# Mutating an antibody Fv against a phosphopantetheine attachment site

The target was a phosphopantetheine attachment site from Roseobacteraceae.

Target sequence: MADTAQLAEKILEFLRDEIDDEDVALDAQTALFSDGLIDSFAMAGLIEFLEEETGKTIAQSDVVLENFDSIEKIVAFLSQD

Starting Fv, numbered sequentially along each chain: VH: QVQLVQSGAEVKKPGSSVKVSCKASGGNFLVQVHSWVRQAPGQGLEWMGWIIPLFGTANYAQKFQGRVIITADESSNTAYMELNSLKSEDTAVYYCAKLQYLRDSDGSARYVMVITIWGQGTMVTVSS VL: DIVLTQTPLSLPVSLGDQASISCRSSQSLEDSSRNSYLHWYLQKPGQSPKLLIYKVSQRASGVPDRFSGSGSGTDFTLKISRVEAEDLGVYFCSQLDPSRGSTFGAGTKLELK

The two are predicted to dock like this:
């Protein structure tokens, strides 16, 4: 619980730096790539950031928008065994 | 740590094409941003374009738009740069390189993507 | 296109000298948070370029503290407090913008007098 909340906060901080627009509403369900808030360059950077932050290796087969298109999806994916 | 190994030197005639390969080992190939940069003898560095294999589309420098094709093959973890309609001024060392996400040294969450890992370079000589 | 202009193009030094290299951008490199995305590379003879400084002033891993970067907006400087033989080579400034790509300065050759 504390680990997931901390991870979500770090992801939000990364996204705020990437989006650079305080007026954009950004919550756990906000579609990131499919709604055009971040581009493919930023998505690749996010995944690399996540591997560094968690120490986990993300398999190529798991790099899909269903796992990475919102904070909620990312945290859920990284929290499974 | 990601390592980039490029194909060997090539000698080409004007008007032909060259395709340079860059095999990546380590890391997650799909999300690696692969960039191509060339350097003519005694000259500076010139960015040509990049690709993210996950999305399959490349972004090109305006100077090379229409002559360069950058692709990625996920099954072999290899990126490619093809330069068409070669001219003598295309004689250069061609580097593949990877962008890396780096943090500020003060420990803040601010990050930047910057070219950090370079292949060994591929000399392409265009002469008649 | 963002043009980076380096001065000088050649910088003859003696070992132990302080060295200073300028990079000027045709457009501001700042984002809304006042971060500037200007980087420095060193290329030694026969080698691939190596990242030296990123984001104006951040030293890459393993880079000694005699290297420092400064500047903002359009004007940037790389300084070497005491030049050592291993510092000789060509220095490039570079900018990288995810939406527009990357450009490099023409380079500054740091060489012995």
């Amino acid at each position: 619980m504390a680990d997931t909340a901390q991870l979500a906060e770090k992801i939000l901080e990364f996204l705020r730096d990437e989006i650079d627009d305080e007026d954009v509403a950004l919550d756990a369900q906000t579609a990131l790539f499919s709604d055009g808030l971040i581009d493919s360059f930023a998505m690749a950077g996010l995944i690399e950031f996540l591997e560094e932050e968690t120490g986990k290796t993300i398999a190529q087969s798991d790099v899909v928008l269903e796992n990475f298109d919102s904070i909620e999806k990312i945290v859920a994916f990284l929290s499974q065994d | 740590q990601v390592q980039l190994v490029q194909s060997g030197a090539e000698v080409k005639k004007p008007g032909s094409s060259v395709k340079v390969s860059c095999k990546a080992s380590g890391g997650n190939f799909l999300v690696q941003v692969h960039s191509w940069v060339r350097q003519a003898p005694g000259q500076g560095l010139e960015w040509m374009g990049w690709i993210i294999p996950l999305f399959g589309t490349a972004n090109y420098a305006q100077k090379f738009q229409g002559r360069v094709i950058i692709t990625a093959d996920e099954s072999s973890n290899t990126a490619y740069m093809e330069l068409n309609s070669l001219k003598s001024e295309d004689t250069a060392v061609y580097y593949c390189a990877k962008l890396q996400y780096l943090r500020d040294s003060d420990g803040s969450a601010r990050y930047v993507m910057v070219i950090t890992i370079w292949g060994q370079g591929t000399m392409v000589t265009v002469s008649s | 296109d963002i043009v980076l202009t380096q001065t000088p193009l050649s910088l003859p030094v003696s070992l132990g000298d302080q060295a200073s290299i300028s990079c000027r951008s045709s457009q501001s490199l700042e984002d809304s948070s006042r971060n500037s995305y200007l980087h420095w590379y060193l290329q030694k003879p026969g080698q691939s370029p190596k990242l030296l400084i990123y984001k104006v002033s951040q030293r890459a891993s393993g880079v000694p503290d005699r290297f420092s970067g400064s500047g903002s907006g359009t004007d940037f400087t790389l300084k070497i407090s005491r030049v050592e033989a291993e510092d000789l080579g060509v220095y490039f400034c570079s900018q990288l913008d995810p939406s527009r790509g990357s450009t490099f300065g023409a380079g500054t050759k740091l060489e012995l007098k």

All structures and binding effects here came from computation rather than measurement.

## Variant 1

Mutating heavy phenylalanine 29 to isoleucine, tyrosine 101 to aspartate and methionine 113 to isoleucine sharply reduced predicted binding against the starting design, which remained the reference. Heavy Phe29 had only grazed target Gln60, but Tyr101 had rested on target Phe14 and Phe49, and Met113 on target Phe41 and Gly45. The variant could not be placed reliably. A carboxylate near target Glu48 was a plausible culprit, though not an isolated one.

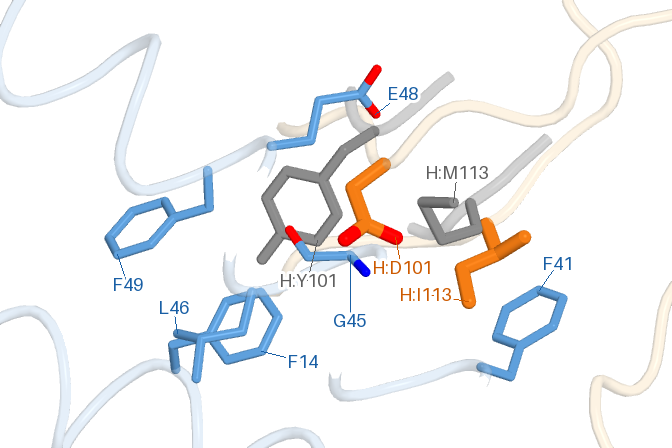
Heavy tyrosine 101 to aspartate and methionine 113 to isoleucine on the earlier pose (old side chains gray, new orange), with target Phe14, Phe41, Glu48 and Phe49 in blue. Each close-up shows one of several predicted models, with close polar atoms joined by dashes; the description keeps to bonds found in a majority of the models.

## Variant 2

Heavy leucine 30 to phenylalanine improved the modelled interface and became the reference. In CDR-H1, the leucine had touched only target Gln60, whereas the ring also reached Ile58, Ala59 and Val63. Covering more of this largely nonpolar patch probably explained the gain.

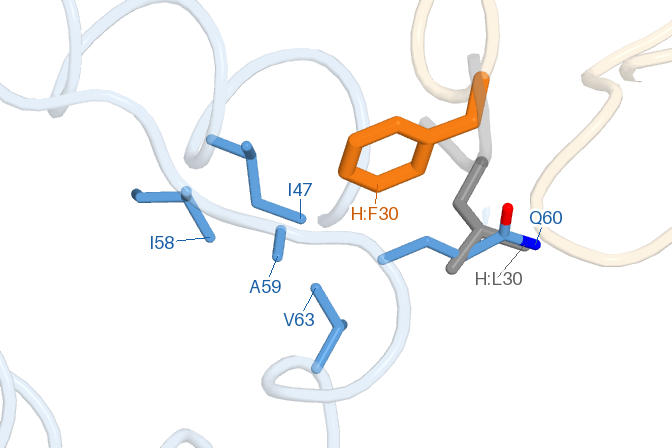
Heavy leucine 30 to phenylalanine, with target Ile58, Ala59, Gln60 and Val63.

## Variant 3

With heavy isoleucine 52 to valine, leucine 54 to histidine and tyrosine 101 to leucine, predicted binding improved, and all three were carried forward. In CDR-H2, Val52 exchanged target Phe41 for Ala44, and His54 hydrogen-bonded to the target Val63 backbone. In CDR-H3, Leu101 gave up target Glu18 and lay against Phe14, Glu48 and Phe49, its backbone bonding to Glu48. Heavy Arg110 also gained a salt bridge to target Asp17. No single mutation could be credited.

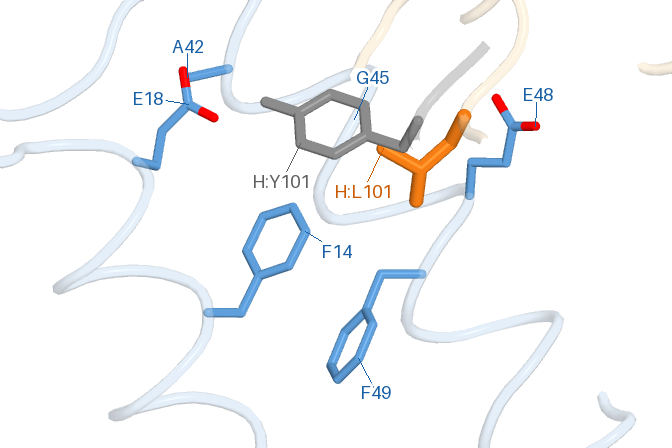
Heavy tyrosine 101 to leucine, with target Phe14, Glu18, Glu48 and Phe49.

## Variant 4

Heavy histidine 54 to phenylalanine reduced predicted binding and was dropped. The ring lay against target Gln60 and Val63 but lacked a polar atom for the Val63 backbone, suggesting that packing alone could not replace histidine.

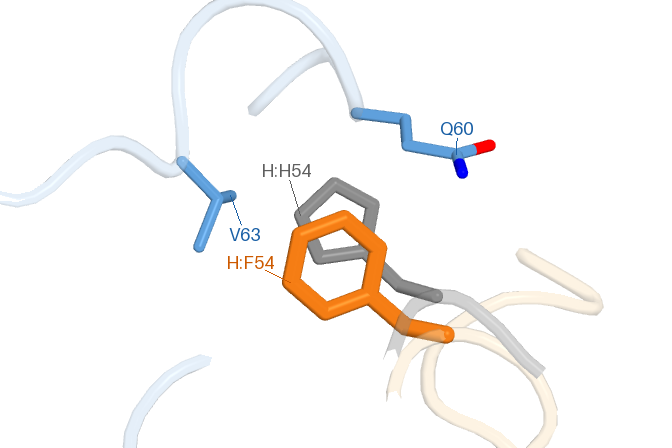
Heavy histidine 54 to phenylalanine, with target Gln60 and Val63.

## Variant 5

On mutating heavy histidine 54 to tyrosine, the modelled interface deteriorated, so histidine stayed. Tyrosine kept a hydrogen bond to the target Val63 backbone, while light Leu96 lost target Phe41. That bond was apparently not enough, and histidine's smaller ring may have fitted better than either replacement.

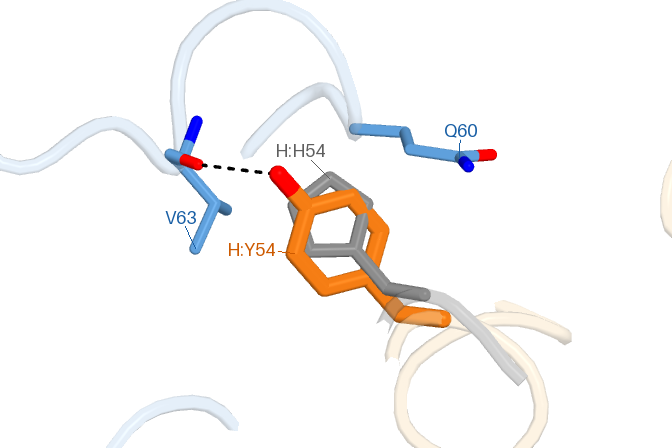
Heavy histidine 54 to tyrosine, with target Gln60 and Val63.

## Variant 6

Heavy alanine 109 to valine left predicted binding essentially unchanged and was not kept. A glancing contact between CDR-H3 and target Glu13 became firmer, but nonpolar bulk against a glutamate probably offered little.

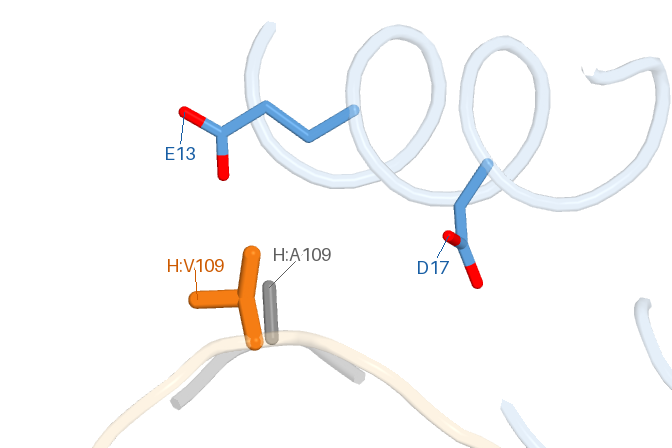
Heavy alanine 109 to valine, with target Glu13 and Asp17.

## Variant 7

After heavy leucine 99 to glutamate, predicted binding was about the same, and the reference stood. Either side chain leaned on target Phe41, although heavy Arg103 lost its salt bridge to target Glu53. The contacts did not explain why the added charge was tolerated.

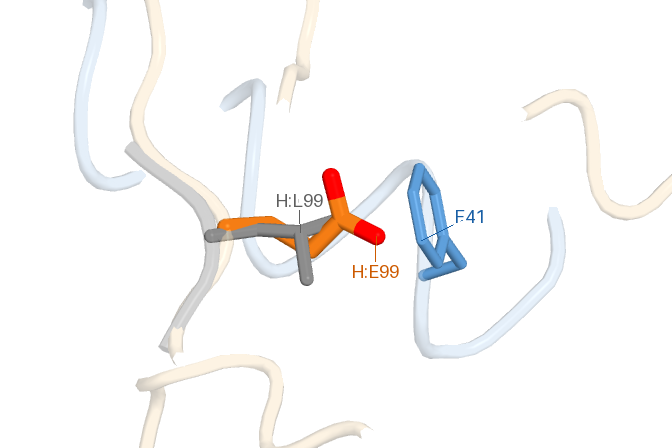
Heavy leucine 99 to glutamate, with target Phe41.

## Variant 8

Heavy valine 31 to leucine improved predicted binding, giving a new reference. Valine had touched target Ile47 alone; the longer leucine also reached Gln60 and Val63, probably filling the space better. Neighbouring heavy Phe30 meanwhile let go of target Ala59 and Val63.

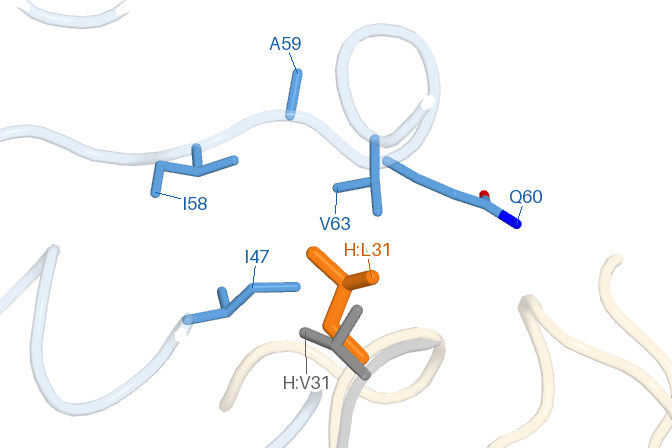
Heavy valine 31 to leucine, with target Ile47, Gln60 and Val63.

## Variant 9

Heavy phenylalanine 30 to methionine, leucine 101 to isoleucine and tyrosine 111 to phenylalanine together reduced predicted binding and were discarded. Heavy Met30 still met target Gln60, but Ile101 lost target Phe14. Heavy Tyr111 had contacted target Phe14, Phe49 and Glu52 and hydrogen-bonded to Glu53; phenylalanine merely brushed Phe14 and Asp17. Poorer coverage of the target's aromatic patch was a likely cause, though the pose also shifted.

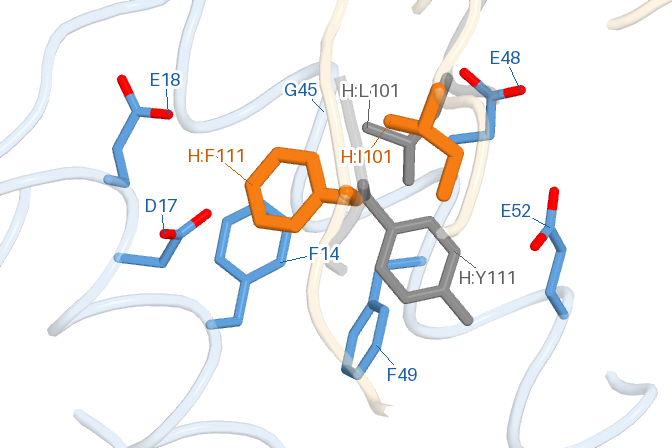
Heavy leucine 101 to isoleucine and tyrosine 111 to phenylalanine, with target Phe14, Glu48 and Phe49.

## Variant 10

Heavy arginine 103 to asparagine made little difference to predicted binding and was not adopted. The salt bridge to target Glu53 vanished, and asparagine found no lasting partner. As in variant 7, the bridge seemed dispensable, although a different pose weakened that inference.

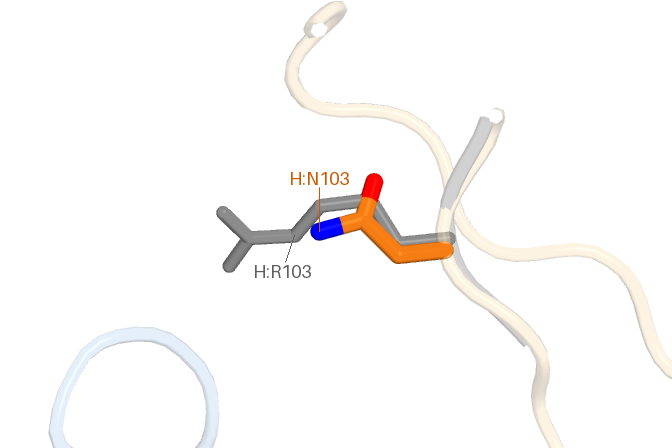
Heavy arginine 103 to asparagine, with the old binder laid onto the new pose and no target residue near enough to draw.

## Variant 11

With heavy leucine 101 to histidine, the modelled interface deteriorated severely, and leucine was retained. Histidine still touched target Phe14 and Phe49 but lost both the packing and the backbone hydrogen bond with Glu48. Heavy Leu31 also came away from target Gln60 and Val63. A polar ring probably suited this hydrophobic site poorly.

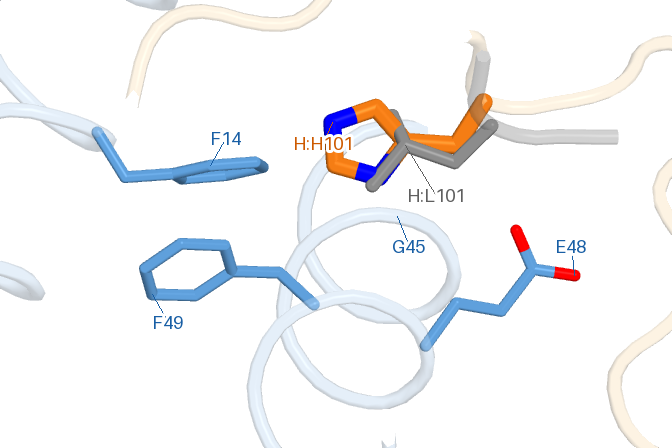
Heavy leucine 101 to histidine, with target Phe14, Glu48 and Phe49.

## Variant 12

Heavy valine 52 to arginine greatly reduced predicted binding and was rejected. Valine had nestled against target Ser40 and Ala44. Arginine instead contacted target Phe41 and formed a salt bridge with Asp39, in a different pose. It was presumably too long for the original space.

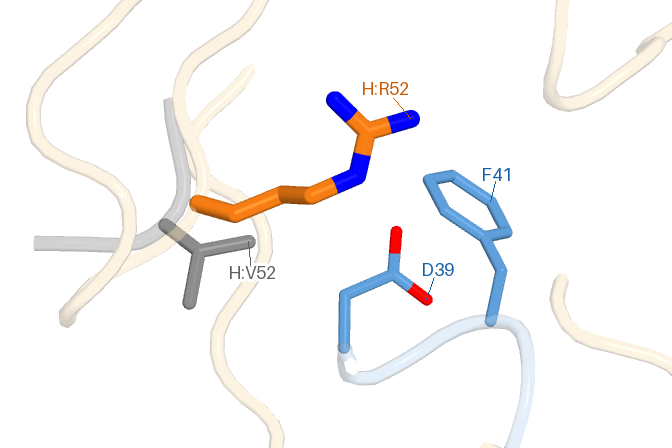
Heavy valine 52 to arginine, with target Asp39 and Phe41 and the old binder laid onto the new pose.

## Variant 13

Mutating heavy glutamine 32 to arginine improved the modelled interface, and this variant became the reference. Glutamine had made no consistent contact, whereas arginine reached from CDR-H1 to form salt bridges with target Glu48 and Glu51. It probably helped by complementing an acidic helix face without displacing existing contacts.

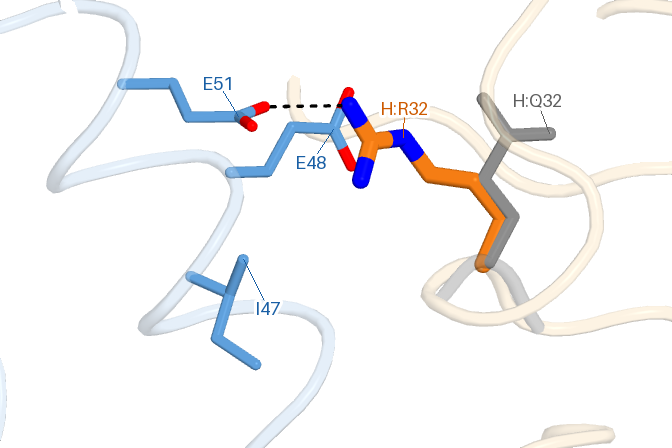
Heavy glutamine 32 to arginine, with target Ile47, Glu48 and Glu51.

## Variant 14

This variant combined heavy phenylalanine 30 to valine, heavy phenylalanine 55 to leucine and light serine 32 to lysine. Predicted binding was reduced, and the reference stood. Heavy Val30 kept target Gln60, but Leu55 traded target Phe33 and Ser40 for Ala44. Light Lys32 touched target Glu22 and kept only its backbone bond to Asp20. Heavy His54 also lost target Val63. Any of these losses could have contributed.

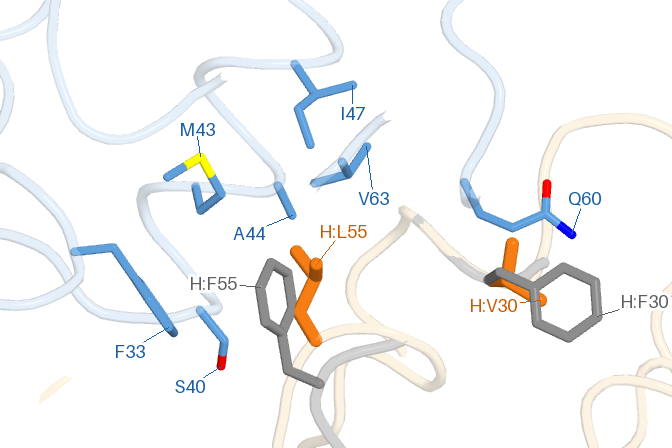
Heavy phenylalanine 55 to leucine and phenylalanine 30 to valine, with target Phe33, Ser40, Met43 and Gln60.

## Variant 15

Heavy phenylalanine 55 to histidine reduced predicted binding steeply and was dropped. Histidine stayed against target Ser40 and Met43 but, like leucine, missed Phe33. Light Asp31 also came close to the like-charged target Asp17. The site appeared to need a large, nonpolar ring.

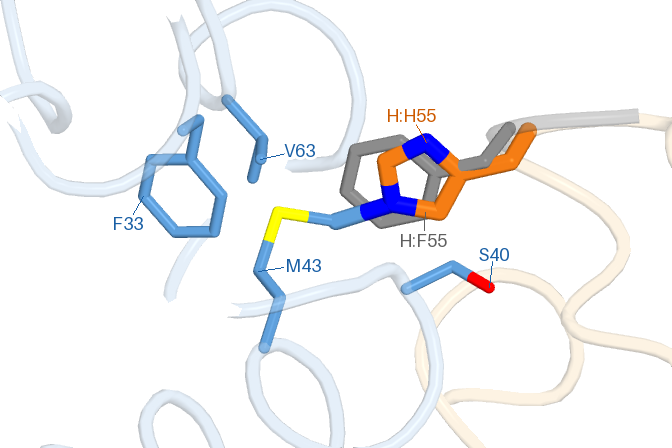
Heavy phenylalanine 55 to histidine, with target Phe33, Ser40 and Met43.

## Variant 16

With heavy phenylalanine 30 to serine, predicted binding was roughly unchanged, so phenylalanine stayed. Serine preserved the contact with target Gln60 and hydrogen-bonded to it, while heavy His54 lost its own bond there. The ring may have mattered less once heavy Leu31 covered target Val63.

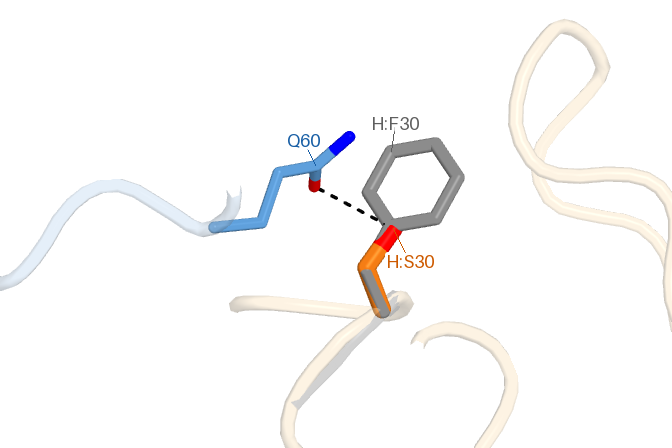
Heavy phenylalanine 30 to serine, with target Gln60.

## Variant 17

Heavy phenylalanine 30 to valine, on its own, left predicted binding about level and was not kept. Valine still met target Gln60, though light Leu96 lost target Phe41. This pointed to the other two mutations, or the combination, as the trouble in variant 14.

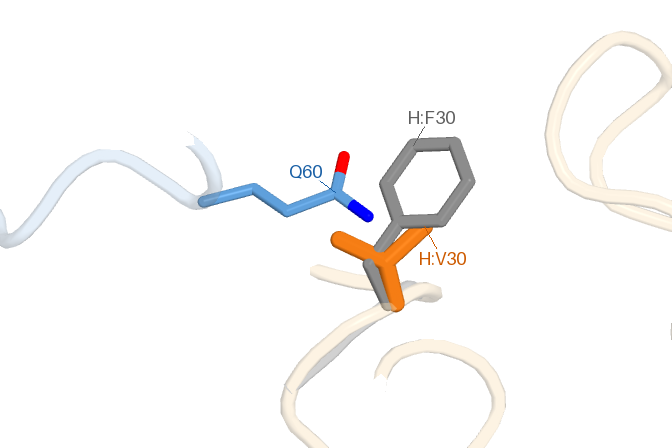
Heavy phenylalanine 30 to valine, with target Gln60.

## Variant 18

After light proline 98 to tryptophan, the modelled interface deteriorated, and proline remained. Both residues contacted only target Phe41, so the contacts offered no explanation. Proline may have helped to shape CDR-L3.

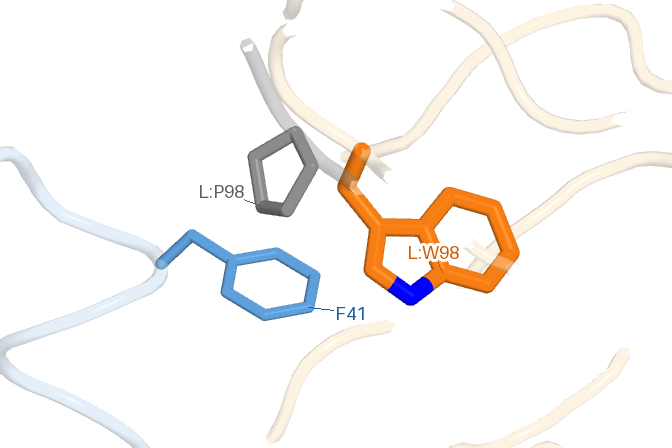
Light proline 98 to tryptophan, with target Phe41.

## The final design and what the target wants

Variant 13 was the best overall, with a confidently modelled interface and predicted binding far better than at the start. Its mutations were all heavy: leucine 30 to phenylalanine, valine 31 to leucine, glutamine 32 to arginine, isoleucine 52 to valine, leucine 54 to histidine and tyrosine 101 to leucine.

Final Fv: VH: QVQLVQSGAEVKKPGSSVKVSCKASGGNFFLRVHSWVRQAPGQGLEWMGWIVPHFGTANYAQKFQGRVIITADESSNTAYMELNSLKSEDTAVYYCAKLQLLRDSDGSARYVMVITIWGQGTMVTVSS VL: DIVLTQTPLSLPVSLGDQASISCRSSQSLEDSSRNSYLHWYLQKPGQSPKLLIYKVSQRASGVPDRFSGSGSGTDFTLKISRVEAEDLGVYFCSQLDPSRGSTFGAGTKLELK

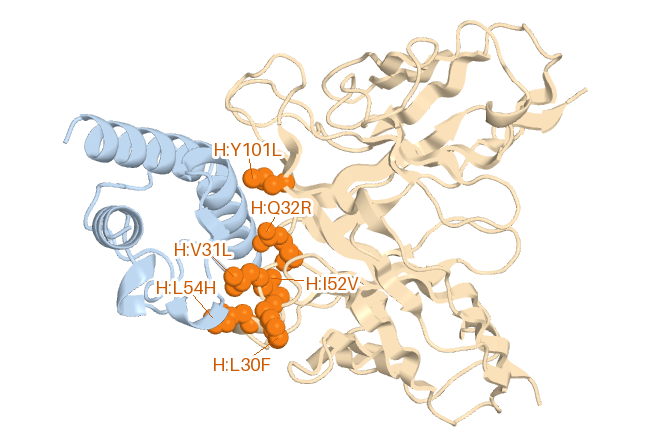
The final complex, with the target pale blue, the binder pale orange and mutated side chains as orange spheres.

The predictions favored hydrophobic coverage of an otherwise acidic target. Heavy Leu101 and Tyr111 covered target Phe14 and Phe49, heavy Phe55 met target Phe33 and Met43, and heavy Leu31 spanned target Ile47 and Val63. Heavy Val33, Trp50, Leu99 and Met113 joined light Leu96 and Pro98 around target Phe41.

They also favored well-placed polar groups: arginine at heavy 32 facing target Glu48 and Glu51, and a compact histidine at heavy 54 bonding to the target backbone. Heavy 99, 103 and 109 tolerated the substitutions tried, as did heavy 30 once Leu31 and Arg32 were present.

The models argued against histidine at heavy 55 or 101, larger rings at heavy 54, tryptophan at light 98 and arginine at heavy 52, where a small nonpolar side chain fared much better than one offering a new salt bridge.